The target is a MaoC-like dehydratase from Pseudomonadota, and the sequence shown may be one domain of it. Proteins of this family typically adopt the hot-dog fold and act on acyl-CoA thioesters. Target sequence: MHLAKVKDHCFAPVEHRFDFRDTILYALGLGFGSDPVDPAELPFVYEDGLKAVPSLCVVLAHPGFWAKRPEFGIDWLRILHGEQSFEIHKPLPAAGVVHGEYEIEALEDKGAGKGAILHQAKRLRDDTGDLVATVRSVLFLRGDGGSGGFGTPPATPGVLPDGLPDAVVDLPTLPQQALIYRLSGDYNPIHADPAAAYAAGFDRPILHGLCTMGIATRALLRARAGNDPARLTSMFVRFSRPVFPGETIVTEIFDQESGVVRFRCRSKERDVVVLDRGHAVITG

The binder is a minibinder of 86 residues, largely helical. Starting sequence: DDDDDDDFDDEEDRKRYKDHLKYLKKLLKKLKKKHPEYAPEIDQAISLVDDMLDNPDDDDDDPSDFIYNMAYFLFDNGLWELLFRR

Here is the predicted structure of the unmutated complex.
């Protein structure tokens, strides 16, 4: 890895235009509106009074696969998307234009043969210039230890509290869930093509990790925010294991003080953790 | 806890893992023939597969992550349709 090139990289701003159909499609990709007679989720899937799901910010204004470029010297085949978070500063628009500004905030060198941890941020601004969301991704650069580091990595949530959860939310996924979710911008064939899934060691296509994060967002909105997206102001997850479309995602919720919620997600059918170290802030 | 159950599960898992890596190497060689402009990147991927074949018990060398990243690379270059097809 060429540390100076990575440290000095200037990202071009990304303009992303989206309409109400894009916002609804994203929410449908998470299973919103699955009960056709329950009005509780209708604001996320109906244009009259449409509200954006807060996790939509993770798919807007994507910078592309910048780490593949030879000038960085990154072993991009061994990159793992390890953690994802967002902070909502102002409610997301249900349609319009947003601008993404990318930055590499820190690189942690774990040593030769131990990899590195890259912390990148996307700042989303609306067309008035107001900061709407800060979206952070943590990439495990498993092939790139020993080149040095820079910056101050943000603190990340620790292990979950001991004991039983205060609430549990079961959200089924459709067998075609990934085929819907991919239309919001992640067309990786591992989520659609059985041949790609087989090559990767799976018997069938896997769900997007960010879809599972969005399903956790849906669970938290339902269980703790009265389905008011303005109340969910931050969220963090660590990706653990893949989900297969058709599985039920079980969100286990642990209430803390000051509007803090800790959580994890499991595949019900396999009883394995798929999202870990969950942390969210719910106001009001 | 008898070694027989562990040996059977480990041997079946190791065989599946090896067969998987061999299939993947075949796909990468096919991709290289169709897209010689990406030969350096594909050769890196083949070298990684060979390292995984030599070190089958290394949990850090999961083919799922590297297939995801290869597919992402090809998608970002408008070539994703050829990764796993004829």
């Amino acid at each position: 890895m060429h540390l100076a090139k990575v440290k000095d990289h200037c990202f071009a701003p990304v303009e992303h235009r989206f309409d109400f159909r894009d916002t609804i499609l994203y929410a449908l990709g998470l299973g919103f509106g699955s009960d056709p007679v329950d009005p509780a989720e209708l604001p996320f899937v109906y244009e009259d009074g449409l509200k954006a799901v807060p996790s939509l910010c993770v798919v807007l204004a994507h910078p592309g696969f910048w780490a593949k470029r030879p000038e960085f010297g990154i072993d991009w085949l061994r990159i793992l998307h390890g953690e994802q978070s967002f902070e909502i500063h102002k409610p997301l628009p249900a349609a319009g234009v947003v601008h993404g500004e990318y930055e590499i905030e820190a690189l942690e060198d774990k040593g030769a043969g131990k990899g590195a941890i890259l912390h990148q941020a996307k700042r989303l601004r609306d067309d008035t210039g107001d900061l709407v969301a800060t979206v952070r991704s943590v990439l495990f650069l498993r092939g790139d230890g020993g080149s040095g580091g820079f910056g101050t990595p943000p603190a990340t949530p620790g292990v979950l509290p001991d004991g039983l959860p205060d609430a549990v939310v079961d959200l089924p996924t459709l067998p075609q869930q990934a085929l819907i979710y991919r239309l919001s911008g992640d067309y990786n064939p591992i989520h659609a093509d059985p041949a790609a899934a087989y090559a990767a060691g799976f018997d069938r296509p896997i769900l997007h990790g960010l879809c599972t994060m969005g399903i956790a967002t849906r669970a938290l909105l339902r269980a703790r925010a009265g389905n008011d997206p303005a109340r969910l102001t931050s969220m963090f997850v660590r990706f653990s294991r893949p989900v297969f479309p058709g599985e039920t995602i079980v969100t286990e919720i642990f209430d803390q003080e000051s509007g803090v919620v800790r959580f994890r997600c499991r595949s019900k059918e396999r009883d394995v953790v798929v999202l870990d170290r969950g942390h969210a802030v719910i106001t009001g | 806890d008898d070694d027989d159950d562990d040996d059977f599960d480990d041997e079946e898992d190791r065989k599946r893992y090896k067969d998987h890596l061999k299939y993947l190497k075949k796909l990468l060689k096919k991709l290289k023939k169709k897209h010689p402009e990406y030969a350096p990147e594909i050769d890196q991927a083949i070298s990684l597969v060979d390292d995984m074949l030599d070190n089958p018990d290394d949990d850090d060398d999961d083919p799922s992550d590297f297939i995801y990243n290869m597919a992402y690379f090809l998608f970002d270059n408008g070539l994703w349709e050829l990764l796993f097809r004829r």

The structures and the outcomes described here are all computed; none is an experimental measurement of binding.

The target site combines nonpolar surface with charged edges. Trp76 and Leu77 lie in a loop, near Arg78 and Arg142. Helical residues Ala195, Tyr198, Ala199 and Ala200 form another contact area, with Gly201, Phe202 and Asp203 in the loop that follows. Phe65 and Lys68 form a third area, and Asp186, Asn188 and Pro189 a fourth. In the starting model, binder helix 1 lies against the Tyr198 to Gly201 stretch, helix 2 reaches Trp76 and Leu77, and helix 3 crosses much of the site. Binder Asn69 hydrogen-bonds to the backbone of target Trp76, Leu77 and Ile79, while binder Asp76 forms a salt bridge with target Lys68.

The first design carries one substitution in helix 1, H20R, and is predicted to bind about as well as the starting design, which remains the working design. His20 hydrogen-bonds to the backbone of target Tyr198, Ala199 and Gly201 and lies against all three and Ala200. Arg20 keeps the backbone hydrogen bond to Tyr198 and contact with Tyr198 and Ala199. The longer, charged side chain therefore fits here without a clear gain or loss, although its set of contacts is smaller.

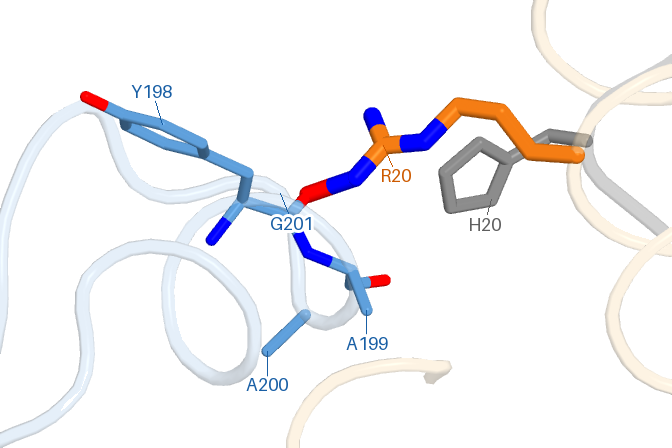
H20R, with the old binder laid onto the new pose: old side chain gray, new one orange, and target Tyr198, Ala199, Ala200 and Gly201 blue. In every panel, a dashed line is a polar contact in that particular model; a bond that most other predictions lack is treated as absent in the text.

The next design pairs D7M, in the N-terminal loop, with I67A, in helix 3. It is predicted to bind better and becomes the working design. Residue 7 has no steady target contact before or after. Ile67 touches target Ala199 and Ala200, whereas the smaller Ala67 touches only Ala200. Nearby, binder Tyr23 gains contact with Ala195 and Leu24 with Ala199, while the Arg16 salt bridge with Asp203 is lost. A smaller side chain at position 67 may let helix 1 sit better against the alanines, but the two substitutions are not separated.

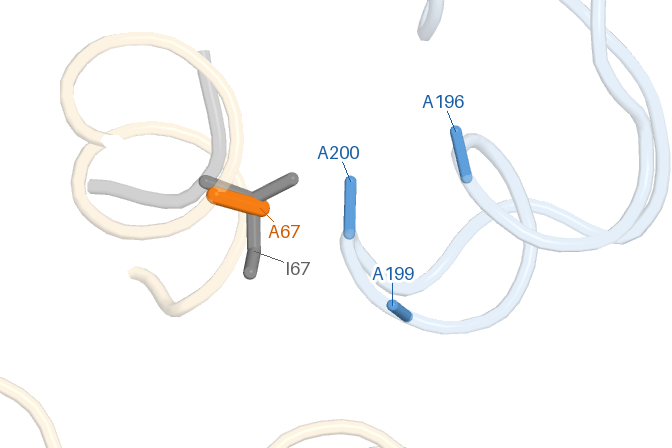
I67A beside target Ala196, Ala199 and Ala200.

L27I in helix 1 and D76K in helix 3 are then combined, and the modelled interface deteriorates by a large margin, so the working design stands. Leu27 only grazes target Ala195 and Ala199. Asp76 does more: it hydrogen-bonds to the backbone of target Phe65, lies against Phe65 and Lys68, and forms a salt bridge with Lys68. The model finds no reliable placement for the changed binder, so its new contacts cannot be read. Lysine facing Lys68 would replace attraction with repulsion, a likely contributor, though the share of L27I is unknown.

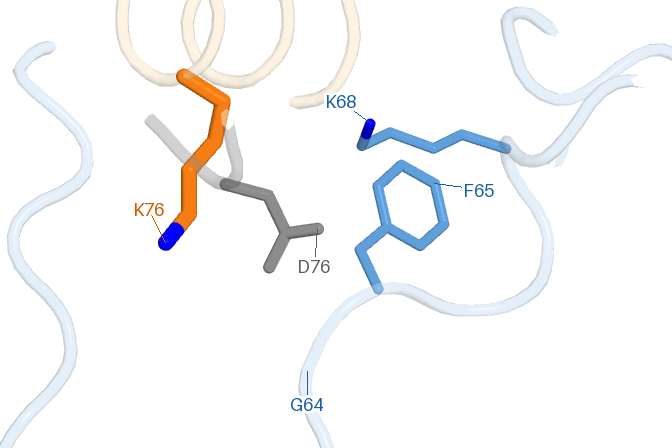
D76K beside target Gly64, Phe65 and Lys68.

Another design joins H20R in helix 1 to Y72D in helix 3. It is predicted to bind far worse and is not carried forward. In the working design, His20 hydrogen-bonds to the backbone of target Tyr198 and touches Tyr198 and Gly201, while Tyr72 lies against target Phe65. Again the binder has no dependable modelled position, leaving no new contacts to compare. Replacing an aromatic ring with a small charged group beside Phe65 plausibly costs nonpolar contact, but the pair does not show which substitution matters more.

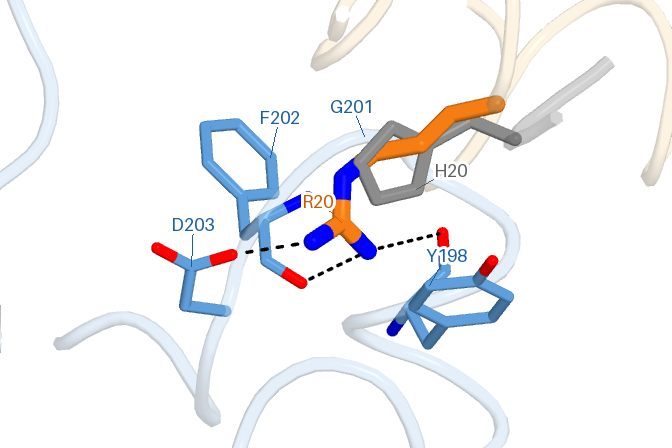
H20R beside target Tyr198, Gly201, Phe202 and Asp203.

With the single substitution F66L in helix 3, the modelled interaction gets much stronger, and this becomes the working design. Phe66 touches target Leu77 and Arg78; Leu66 only grazes Leu77. Binder Leu48, in helix 2, now reaches Arg78, while Met70 loses its contact with Trp76. Leucine keeps the position nonpolar with less bulk, yet the listed contacts do not account for so large a gain.

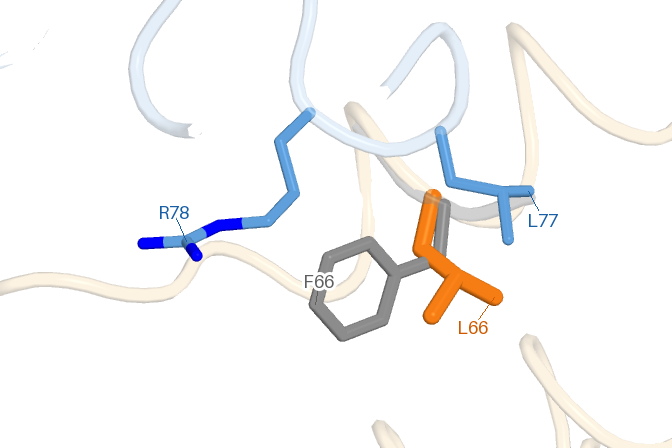
F66L beside target Leu77 and Arg78.

H20R is now made alone in this new background, and it is predicted to bind far worse; the working design does not change. His20 hydrogen-bonds to the backbone of Tyr198 and touches Tyr198 and Gly201. Arg20 keeps both of those contacts, adds contact with Asp203 and forms a salt bridge with it, but loses the hydrogen bond. Elsewhere, Tyr23 loses Ala195, the backbone hydrogen bond from Asp60 to Arg142 disappears, and so does the one from the Tyr72 side chain to the backbone of Phe65. The new charge pairing evidently does not make up for what is lost, though these contacts alone hardly explain the size of the drop.

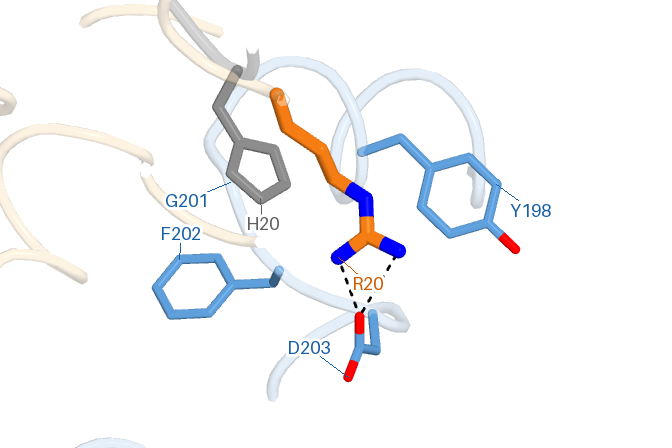
H20R in the updated background, beside target Tyr198, Gly201, Phe202 and Asp203.

Three substitutions come together next: L24F in helix 1, S47D in helix 2 and A71M in helix 3. The modelled interface improves, and this design is carried forward. Phe24 touches target Ala199, as Leu24 does, and residue 47 has no steady contact in either version. Ala71 rests against target Pro189, while Met71 reaches both Pro189 and Ala196. The longer nonpolar side chain at position 71 may therefore cover more of the surface, but the gain belongs to the group and cannot be assigned to one member.

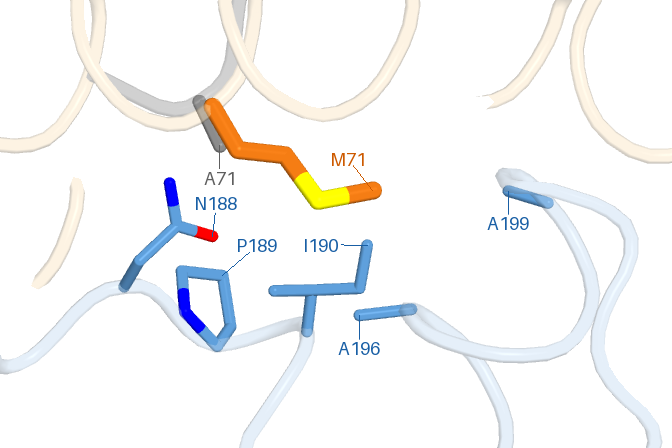
A71M beside target Asn188, Pro189, Ile190, Ala196 and Ala199.

L66E, again in helix 3, is predicted to bind far worse, and the working design is retained. Leu66 lies against target Leu77. Glu66 gives up that contact and forms a salt bridge with target Arg142 instead. The whole binder shifts: Arg16 and Asp61 gain salt bridges with Asp203 and Arg142, but His20 loses its hydrogen bond to the backbone of Tyr198, and Tyr23 loses Ala195 and Tyr198. A charged side chain probably suits the ground beside Leu77 poorly, even with an arginine within reach.

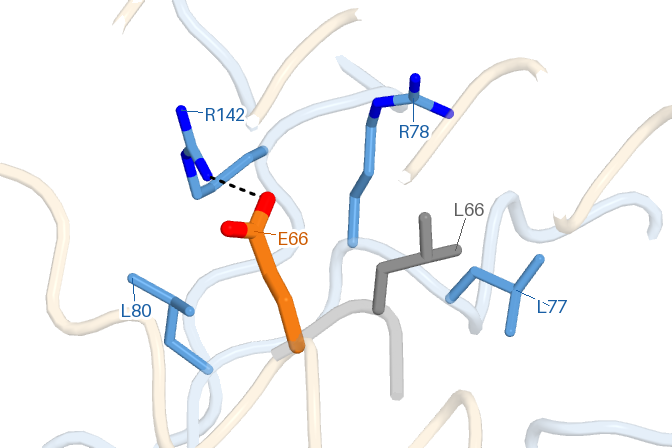
L66E beside target Leu77, Arg78, Leu80 and Arg142.

A design with Y17F in helix 1, P40D in helix 2 and Y72D in helix 3 is predicted to bind worse, so it is set aside. Residues 17 and 40 have no steady target contact before or after. Tyr72 lies against Phe65; Asp72 still touches Phe65 and hydrogen-bonds to Asn188, but it sits near the like-charged Asp186. Contacts with Phe65 from Phe73 and Asp76 also disappear. Repulsion from Asp186 may contribute, although the other two substitutions remain possible causes.

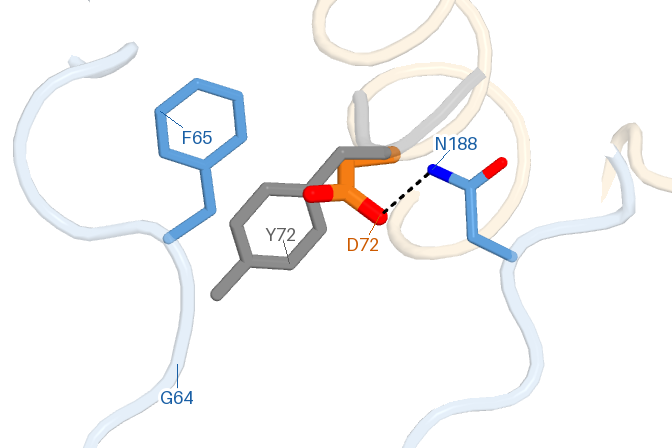
Y72D beside target Gly64, Phe65 and Asn188.

D9A in the N-terminal loop is combined with Y17F and H20R, both in helix 1, and the modelled interaction gets weaker; the working design stays in place. Neither residue 9 nor residue 17 has a steady target contact in either version. Arg20 retains contact with Tyr198 and Gly201, exchanges the hydrogen bond to the backbone of Tyr198 for ones to Gly201 and Phe202, and forms a salt bridge with Asp203. On paper this is a richer set of contacts, so they do not explain the decline.

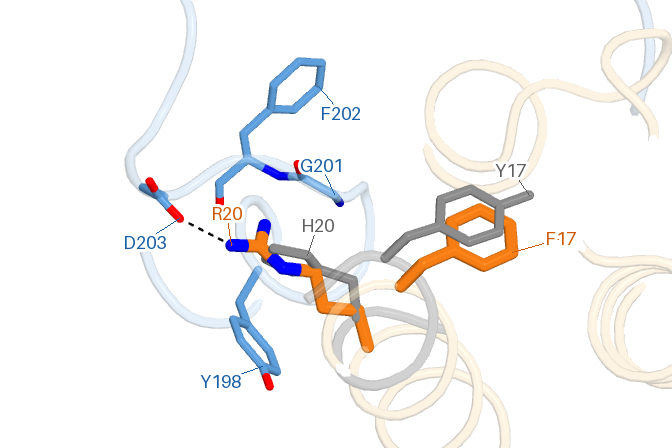
H20R and Y17F, with target Tyr198, Gly201, Phe202 and Asp203.

H20N in helix 1 is joined by S64G and D76A, both in helix 3. This design is predicted to bind far worse and is not kept. Asn20 touches Gly201 but loses Tyr198, including the hydrogen bond to its backbone. Ser64 rests against Ala200 and Phe202, whereas Gly64 merely brushes Phe202. Ala76 has no steady contact, so the salt bridge with Lys68 and the hydrogen bond to the backbone of Phe65 are gone. All three substitutions shorten or remove side chains that touch the target, which fits the drop without ranking their shares.

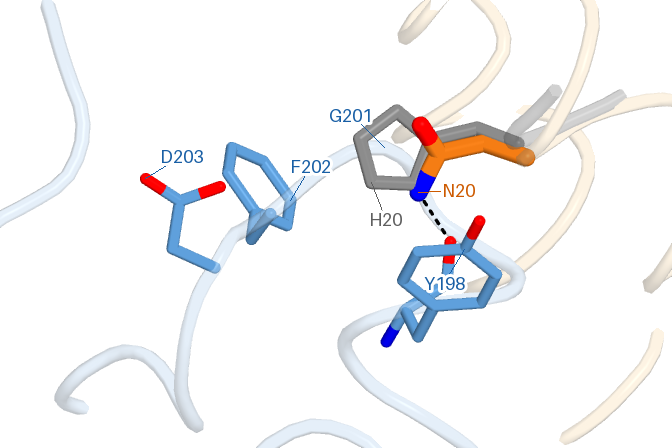
H20N beside target Tyr198, Gly201, Phe202 and Asp203.

D6H in the N-terminal loop and L74I in helix 3 together leave the predicted binding about the same, and the working design is unchanged. Neither position has a steady target contact before or after. Small contact changes occur elsewhere: Asn69 gains Phe65, for example, while Met71 loses Pro189. The even result is consistent with both side chains lying away from the interface.

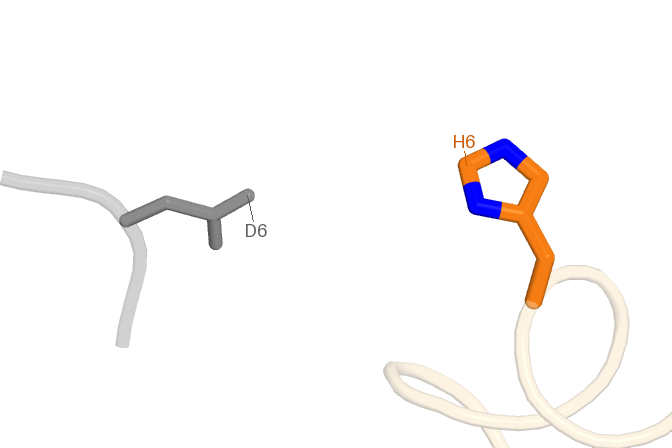
D6H, with the old binder laid onto the new pose; no target residue is close enough to be drawn.

Y23D, a single substitution in helix 1, makes the modelled interface far worse, and the working design is kept. Tyr23 lies against target Ala195, Tyr198 and Ala199; Asp23 has no steady contact with the target. Met70 gains Trp76 and Met71 gains Ile190, but these do not compensate. The likely reason is the loss of a large aromatic side chain from a mostly nonpolar patch, with a charge left in its place.

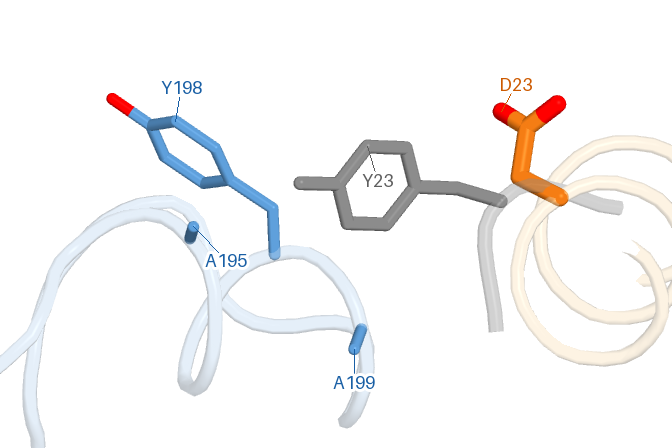
Y23D beside target Ala195, Tyr198 and Ala199.

D6H on its own is predicted to bind about equally well, and the working design again stands. Residue 6 makes no steady target contact as aspartate or histidine. Arg16 gains a salt bridge with Asp203 and Tyr72 a hydrogen bond to the backbone of Phe65, without a clear overall effect. The position appears tolerant of this change in charge.

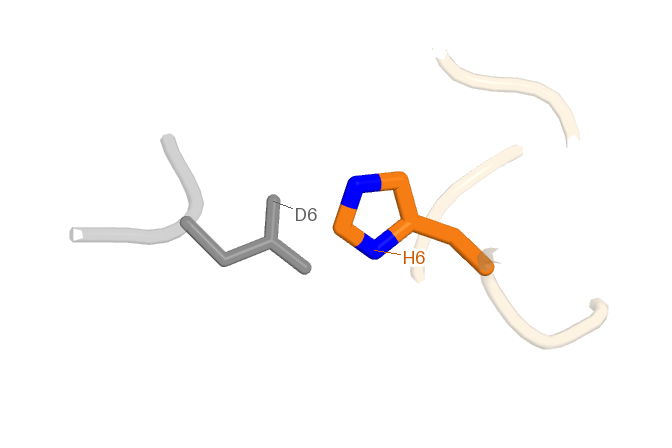
D6H alone, with the old binder laid onto the new pose; no target residue is close enough to be drawn.

The best design overall is the one carrying D7M, L24F, S47D, F66L, I67A and A71M, and it is predicted to bind far better than the starting design. Its sequence: DDDDDDMFDDEEDRKRYKDHLKYFKKLLKKLKKKHPEYAPEIDQAIDLVDDMLDNPDDDDDDPSDLAYNMMYFLFDNGLWELLFRR

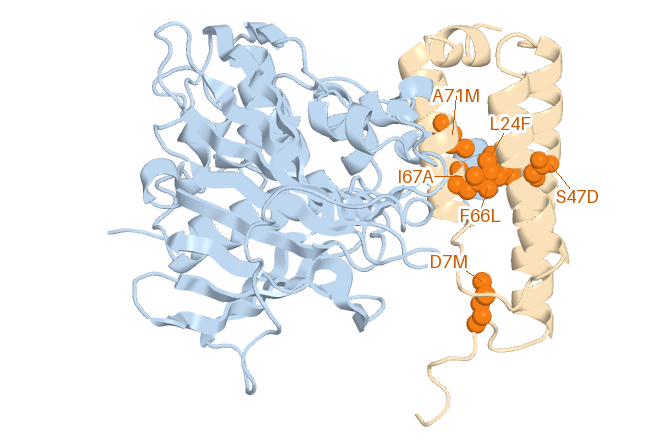
The whole final complex, with the target pale blue, the binder pale orange and the side chains that differ from the start shown as orange spheres.

For this target, the predictions favor a binder that sets nonpolar side chains against the nonpolar patches and places polar or charged ones where they have a partner. Position 23 calls for a large aromatic side chain against Ala195, Tyr198 and Ala199; aspartate is strongly disfavored. Position 66, beside Leu77, favors leucine over both phenylalanine and glutamate. Alanine at position 67 and methionine at position 71 belong to improved designs, but neither is tested alone.

At position 20, histidine is the safer choice. Arginine is neutral in the starting design but much worse alone in a later one, despite a salt bridge with Asp203, and asparagine appears only in a poor combination. Tyrosine at position 72 suits Phe65, and both designs with aspartate there do worse, always alongside other substitutions. Aspartate at position 76 matches Lys68; lysine and alanine there each occur in much weaker designs, again not in isolation. Asn69 and Asp65, which bind the backbone around Trp76 and Leu77 and pair with Arg142, look worth keeping from their contacts, although neither is varied. The main things to avoid are charge on the nonpolar patches, like charges facing each other, and the assumption that an added salt bridge must improve binding.